User: The target is a DinB family protein from a Chloroflexota bacterium.

Target sequence: MTPEIETYSKYIRKQIADVHAALKGLSEEQLNQRPDVPGANSGYVIATHVLGNARAWVLGIVCGQPLRRDRPGEFAAAGTYEELGKAACALSGEIDAALAVLDRSTLNDRFMPPQELWGEGEAQEITRREGLAHVLEHASMHLWQIQLTLDLISQG

Starting minibinder: MLIDEAKELLEEAKKKNFGPDFIKAVEIFIKVVEKYPDDEELIERMFKRLKRALKIIEEIRSS

Modelled complex:
Amino acid sequence: MTPEIETYSKYIRKQIADVHAALKGLSEEQLNQRPDVPGANSGYVIATHVLGNARAWVLGIVCGQPLRRDRPGEFAAAGTYEELGKAACALSGEIDAALAVLDRSTLNDRFMPPQELWGEGEAQEITRREGLAHVLEHASMHLWQIQLTLDLISQG
Amino acid sequence: MLIDEAKELLEEAKKKNFGPDFIKAVEIFIKVVEKYPDDEELIERMFKRLKRALKIIEEIRSS
Repeated sequence: MTPEIETYSKYIRKQIADVHAALKGLSEEQLNQRPDVPGANSGYVIATHVLGNARAWVLGIVCGQPLRRDRPGEFAAAGTYEELGKAACALSGEIDAALAVLDRSTLNDRFMPPQELWGEGEAQEITRREGLAHVLEHASMHLWQIQLTLDLISQG
Repeated sequence: MLIDEAKELLEEAKKKNFGPDFIKAVEIFIKVVEKYPDDEELIERMFKRLKRALKIIEEIRSS
């Protein structure tokens, strides 16, 4: 694994762990509680969505693994802190293994991602490096959203 | 005005082509400001965290 790819793997895996850790100490009810604000999601949903995005973008888009994504299911999810921890740990291992064999010479290759993995909107031509950066940006934003959710739940 | 500042951050995010998930999250924050306009501690805490997240994203993009 090259230093650049190792850095992406390290920080993506750290963000996955941080998203899970931010939810530590919530009761199961709180973890699955949507704040009383239209469109708001529970901490469980947000964390599930972070894992789904990282899996789709790192393993599917960047590394080319054949994957299906149930994005609507991510926004309907509910469960336990321990279940999230197991999913996060498993995904971190998969990311580390996939990036360990990623060819650094392909990082600047441009390609059209599969539409079904892109998320919302029309897929755009990207590089693999841009795909890894997207995962970092996405997880950073949703960590802030989890913090917002925790503050809103504590209002009640 | 905190609501005006929140709307400015939303427009900045759109101009910088932050993804739709981020745009939706900022829109939810604007609804929070509208629902709890007098809870200055909550709103300021969330602004501080949002600005920190934006700074991290800018650092990623400039790397």

All structures and outcomes here come from computation, not experiment.

Take valine 32 to leucine, alanine 53 to glutamate and arginine 61 to tyrosine in the binder. The original residues touch the target's Val37/Leu152, Trp144 and Glu137, respectively. Is this variant a weaker or stronger partner?

Reply: Weaker, the predictions suggest, with no reliable placement on the target. Putting a charge beside Trp144 and removing the salt bridge to Glu137 could both hurt.

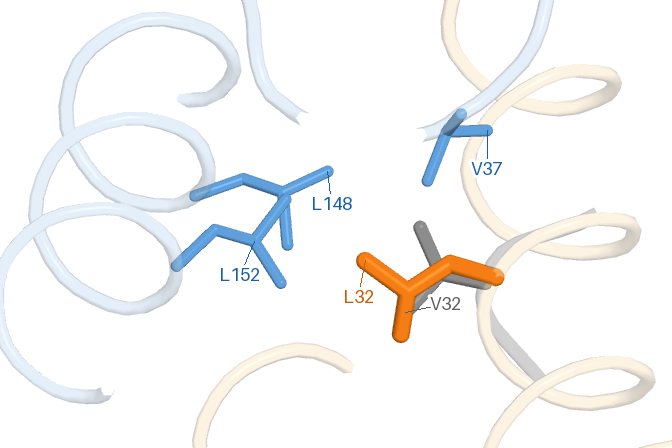
Valine 32 to leucine near Val37, Leu148 and Leu152, with the old side chain gray, the new orange and target residues blue. Each close-up shows one of several predicted models, with close polar atoms joined by dashes; the text counts only contacts that most of the models share.

User: Next come lysine 24 to valine, leucine 42 to lysine, leucine 50 to lysine and isoleucine 60 to valine. The originals meet the target's Glu120, Gln155, Trp144 and Ala133/Leu136/Glu137, respectively. Does this enhance binding?

Reply: No, predicted binding falls sharply, and the docking is uncertain. Lysine may suit Trp144 poorly, though no mutation is isolated.

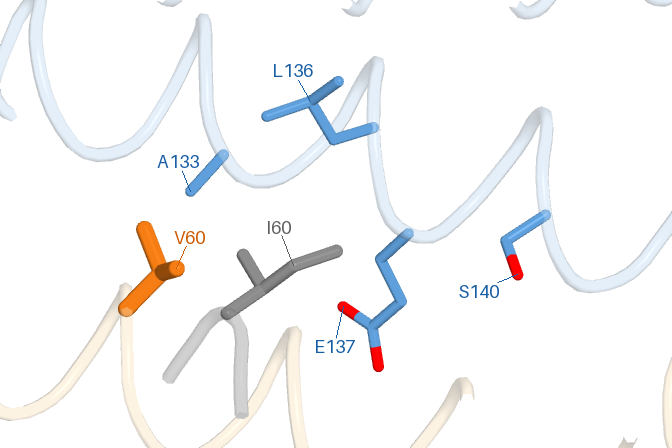
Isoleucine 60 to valine near Ala133, Leu136 and Glu137.

User: Binder Ala25 touches Trp144 and Gln145, and Leu42 touches Gln155. With alanine 25 to valine and leucine 42 to methionine, does it hold on differently?

Reply: Yes, it is predicted to hold better, and becomes the working design. Val25 additionally reaches Met141, plausibly filling hydrophobic space, while Met42 rests against Asp151. Either could be responsible.

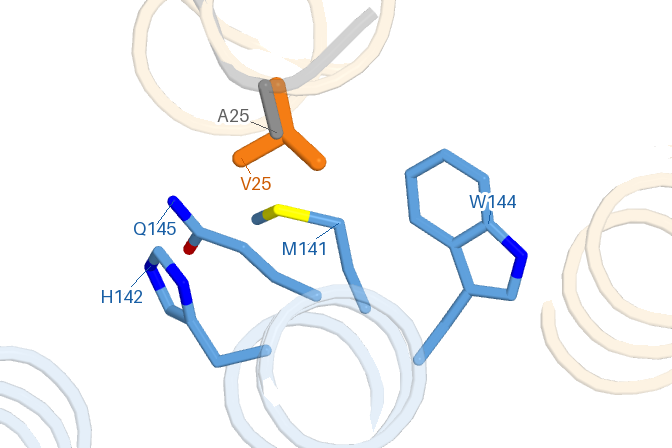
Alanine 25 to valine near Met141, Trp144 and Gln145.

User: Consider phenylalanine 22 to tryptophan, isoleucine 28 to alanine, leucine 50 to asparagine and isoleucine 60 to phenylalanine. The originals contact the target's Met141, Gly39/Ala40, Trp144 and Ala133/Leu136/Glu137, respectively. Weaker or stronger?

Reply: Much weaker, by prediction, with no dependable binding arrangement. Reshaping four hydrophobic contacts at once probably spoils the fit.

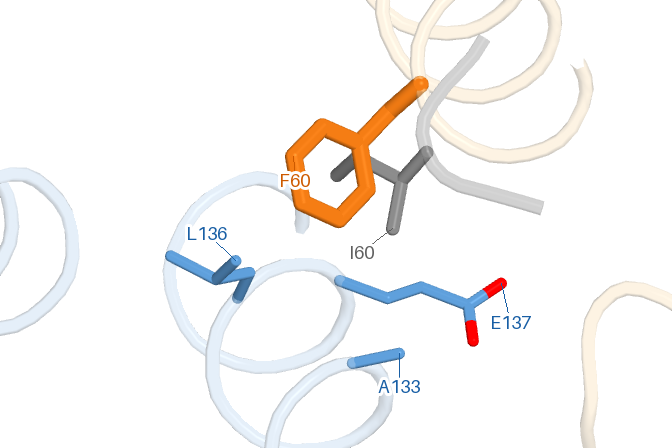
Isoleucine 60 to phenylalanine near Ala133, Leu136 and Glu137.

User: The binder's loop residue Tyr36 touches Leu152, and Met46 touches Trp144, Gln147 and Leu148. Do tyrosine 36 to histidine and methionine 46 to phenylalanine enhance binding?

Reply: No, they greatly reduce predicted binding. His36 only grazes Gln155, while Phe46 lies against Leu148 and Asp151. The binder's Phe29 loses Leu148, suggesting disturbed packing.

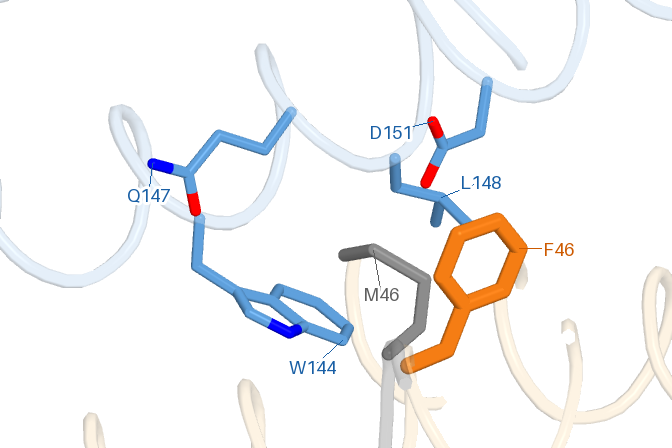
Methionine 46 to phenylalanine near Trp144, Leu148 and Asp151.

User: Binder Met46 and Leu50 both touch Trp144, and Arg61 pairs with Glu137. Do methionine 46 to tyrosine, leucine 50 to tryptophan and arginine 61 to histidine change its hold?

Reply: Yes, the modelled hold loosens. Tyr46 hydrogen-bonds to Asp151 and Trp50 reaches Leu148, but His61 forfeits the salt bridge. The larger rings may crowd the binder's Val25 and Phe29, which both lose Trp144.

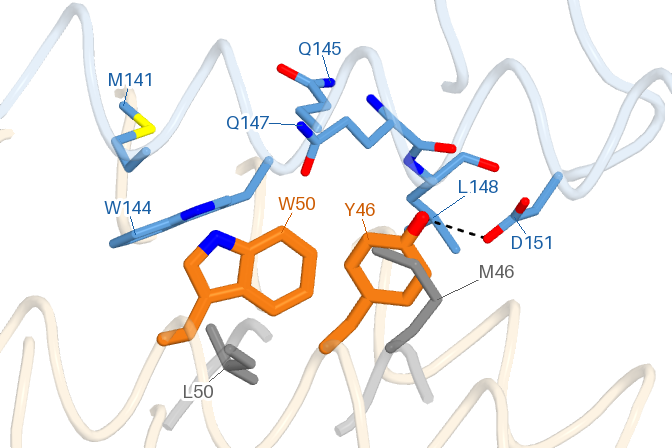
Methionine 46 to tyrosine and leucine 50 to tryptophan near Trp144, Leu148 and Asp151.

User: Try aspartate 21 to serine, lysine 31 to phenylalanine, leucine 50 to lysine and arginine 61 to aspartate. The originals engage the target's His49/Arg71/His138, Val37/Pro38, Trp144 and Glu137, respectively. Is that a weaker or stronger partner?

Reply: Far weaker in the predictions, which find no convincing placement. Serine cannot form a salt bridge with Arg71, and Asp61 would probably repel Glu137.

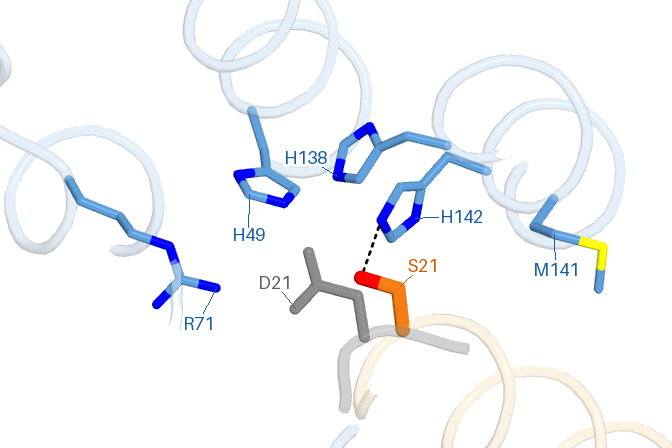
Aspartate 21 to serine near His49, Arg71 and His138.

User: Binder Lys24 forms a salt bridge with Glu120. Does lysine 24 to glutamine enhance binding?

Reply: No, predicted binding is essentially unaltered, so the working design stays. Gln24 hardly reaches Glu120, suggesting that this bridge contributes little.

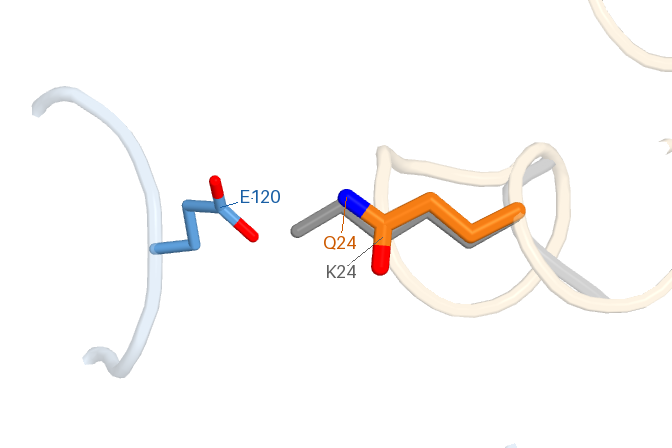
Lysine 24 to glutamine near Glu120.

User: Binder Ile28 lies against Gly39 and Ala40 in a target loop. With isoleucine 28 to arginine, does it hold differently?

Reply: Yes, it loses much of its predicted hold. Arg28 merely brushes Gly39, Asn41 and Gln145, and the binder's Phe29 and Lys31 lose Leu148 and Pro38, respectively. This spot seems to need compact hydrophobic packing rather than a long, charged chain.

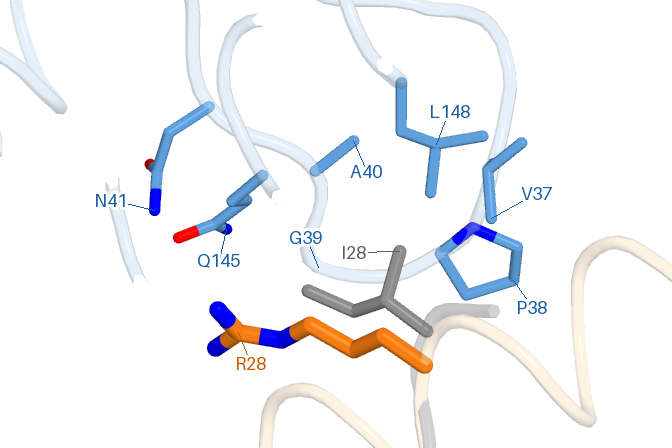
Isoleucine 28 to arginine near Gly39, Ala40, Asn41 and Gln145.

User: Binder Ala53, in the third helix, now has no consistent target contact. Does alanine 53 to valine make a weaker or stronger partner?

Reply: Much stronger, by prediction, making this the working design. Val53 nestles against Ser140, Met141 and Trp144. Its extra methyl groups likely fill a gap, outweighing the lost salt bridge between binder Arg49 and Asp151.

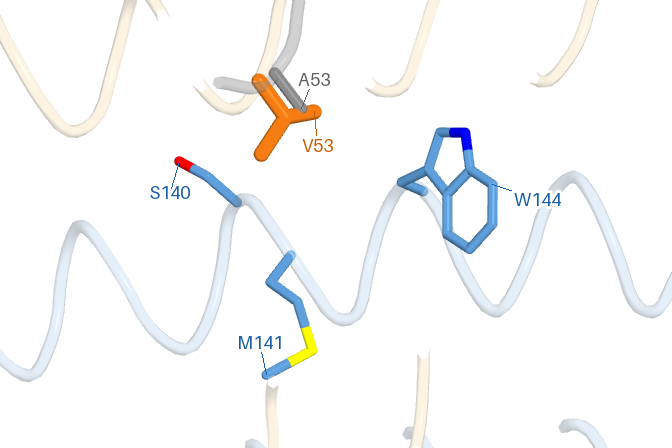
Alanine 53 to valine near Ser140, Met141 and Trp144.

User: Binder Asp21 bonds with His49, Arg71 and His138, Leu50 touches Trp144, and Ile57 touches Glu137. Do aspartate 21 to glutamate, leucine 50 to alanine and isoleucine 57 to tyrosine enhance binding?

Reply: Yes, predicted binding improves, and all three carry forward. The longer Glu21 keeps those partners, adds a hydrogen bond to His142 and avoids aspartate's close approach to the like-charged Glu120. Ala50 still touches Trp144, while Tyr57 hydrogen-bonds to Glu137's backbone and reaches Met141. Their separate contributions are unknown.

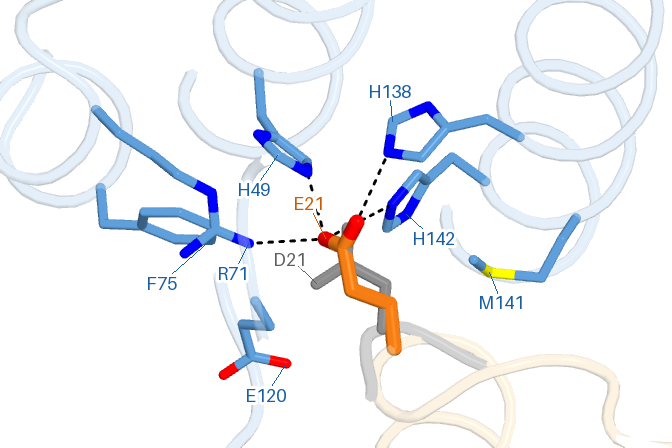
Aspartate 21 to glutamate near His49, Arg71, His138 and His142.

User: Now take glutamate 21 to tyrosine, methionine 42 to lysine and valine 53 to arginine. The originals meet the target's histidines and Arg71, Asp151/Gln155, and Ser140/Met141/Trp144, respectively. Does the hold change?

Reply: Yes, the predicted hold is far poorer, with no trustworthy docking. Tyrosine removes the charge facing Arg71, and arginine probably overfills valine's niche.

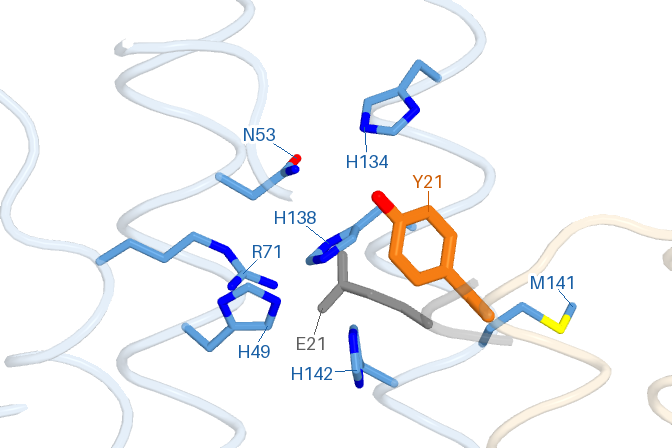
Glutamate 21 to tyrosine near the target's His49, Arg71, His138 and His142.

User: Binder Pro20, Phe22 and Ala50 touch Glu120, Met141 and Trp144, respectively. Do proline 20 to histidine, phenylalanine 22 to leucine and alanine 50 to methionine make a weaker or stronger partner?

Reply: Weaker, the modelling suggests. Each replacement keeps its partner, and although the binder's Met42 and Met46 lose some packing, the contacts offer no clear explanation.

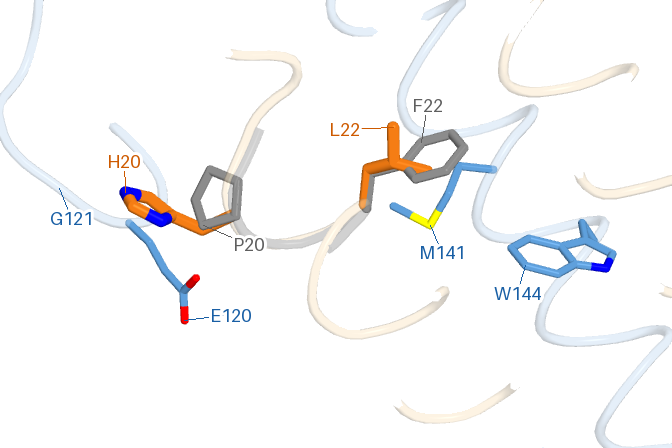
Phenylalanine 22 to leucine and proline 20 to histidine near Glu120, Met141 and Trp144.

User: Binder Pro20 and Lys24 contact Glu120, Lys31 contacts Val37/Pro38, and Met46 contacts Trp144/Leu148/Asp151/Leu152. Do proline 20 to glutamate, lysine 24 to glutamine, lysine 31 to histidine and methionine 46 to asparagine enhance binding?

Reply: Yes, predicted binding strengthens, giving a new working design. Glu20 scarcely meets Glu120, Gln24 hydrogen-bonds to it, and His31 keeps the loop packing. Asn46 hydrogen-bonds to both Trp144 and Asp151, a plausible benefit of its small amide, though untested alone.

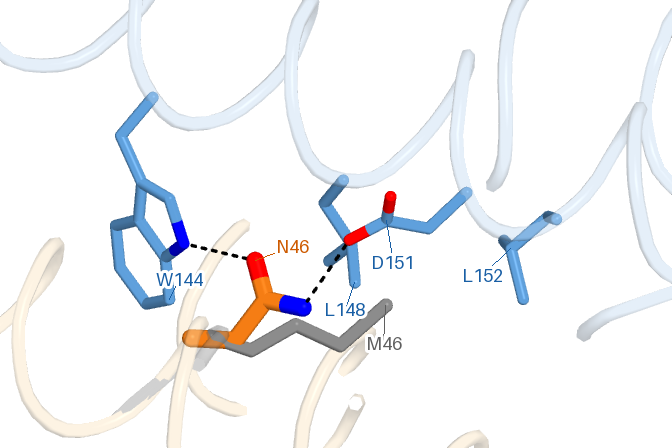
Methionine 46 to asparagine near Trp144, Leu148 and Asp151.

User: Binder Val32 touches Val37, Leu148 and Leu152, while Asn46 links Trp144 and Asp151. With valine 32 to methionine and asparagine 46 to tyrosine, does it hold differently?

Reply: Yes, the computed hold drops steeply. Met32 loses Val37, and Tyr46 keeps Trp144 but loses the bond to Asp151. Binder Phe29 also leaves Trp144, again suggesting crowding.

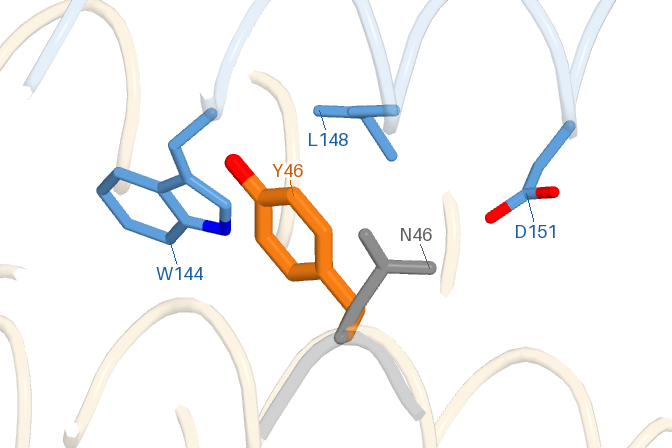
Asparagine 46 to tyrosine near Trp144, Leu148 and Asp151.

User: Binder Lys35 forms a salt bridge and a backbone hydrogen bond with the target's Asp36. Is lysine 35 to arginine weaker or stronger?

Reply: Apparently neither, by prediction, so lysine stays. Arg35 drops the backbone bond but keeps the bridge, so either positive side chain seems adequate.

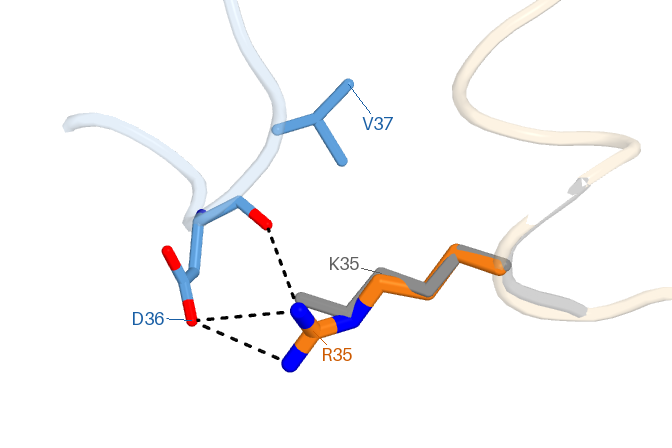
Lysine 35 to arginine near Asp36 and Val37.

User: Consider leucine 9 to tyrosine, histidine 31 to leucine, valine 32 to tryptophan and tyrosine 57 to asparagine. Leu9 only skims Trp144, and the others contact the target's Val37/Pro38, Val37/Leu148/Leu152 and Glu137/Met141, respectively. Does this enhance binding?

Reply: No, predicted binding is greatly reduced. Tyr9 makes no lasting contact, and Leu31 keeps its partners. Trp32 trades Val37 for Asp151, while Asn57 bonds to Ser140 but loses Met141. Poorer hydrophobic packing is a possible cause.

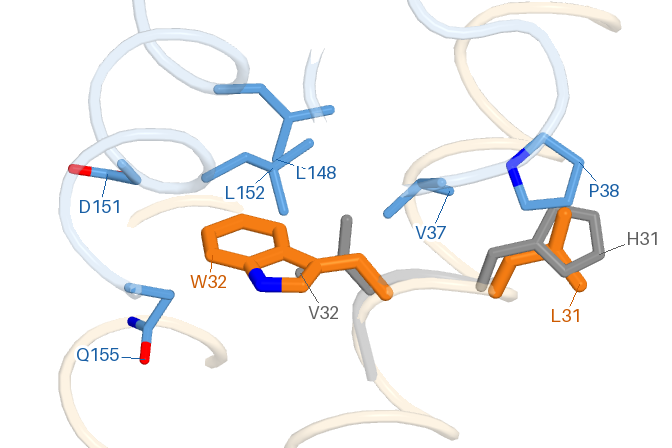
Valine 32 to tryptophan and histidine 31 to leucine near Val37, Pro38, Leu148 and Leu152.

User: Binder Glu21 pairs with Arg71 and three histidines, and Arg45 with Asp151. Do glutamate 21 to tyrosine and arginine 45 to aspartate change the hold?

Reply: Yes, the predicted hold weakens. Tyr21 hydrogen-bonds to Arg71 but loses the histidine bonds, and Asp45 has no stable partner. Losing both salt bridges probably contributes.

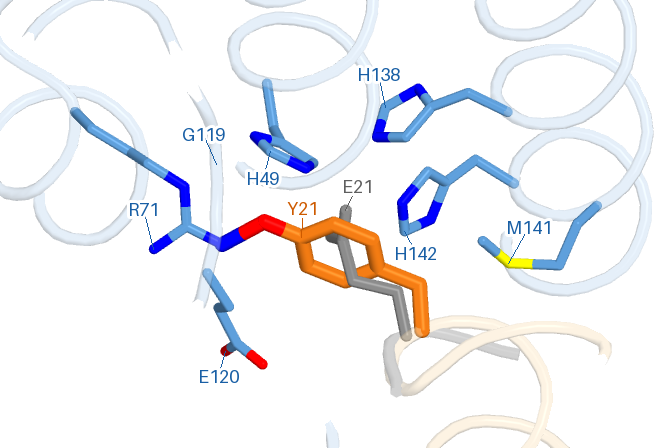
Glutamate 21 to tyrosine near His49, Arg71, His138 and His142.

User: Which design is best overall, and what does this target want?

Reply: The working design that introduced Asn46 is best, predicted to bind far better than the start.

Its sequence: MLIDEAKELLEEAKKKNFGEEFIQVVEIFIHVVEKYPDDEEMIERNFKRAKRVLKIYEEIRSS

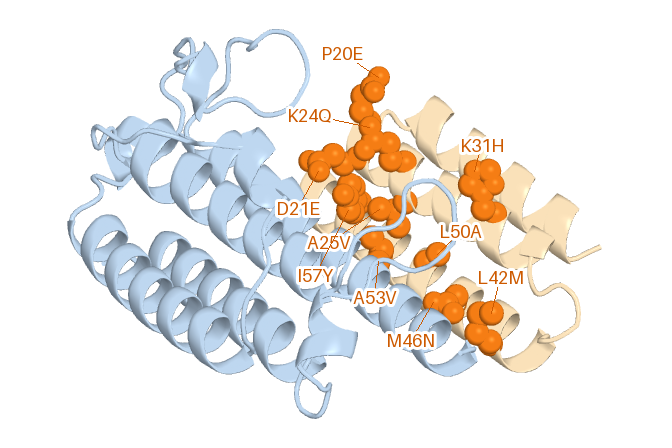
The final complex, with the target pale blue, the binder pale orange and side chains differing from the start as orange spheres.

The predictions favor closely fitted hydrophobic packing around the target's Met141, Trp144 and Leu148, supplied by the binder's Phe22, Val25, Phe29, Ala50 and Val53. Valine at 53 is the clearest individual gain. Binder Ile28 and Val32 cover the target's Val37–Gly39 loop, while Tyr57 and Ile60 lie along Glu137.

Around that core, they favor a carboxylate at binder position 21 for Arg71 and the histidines, a small amide at 46 for Trp144 and Asp151, and positive side chains at 35, 45 and 61 for Asp36, Asp151 and Glu137, respectively. Position 24 accepts lysine or glutamine.

They argue against arginine at 28 and, less certainly because these mutations came in combinations, against charges at 50 or 53, aromatic rings at 21, 46 or 50, and anything larger than valine at 32.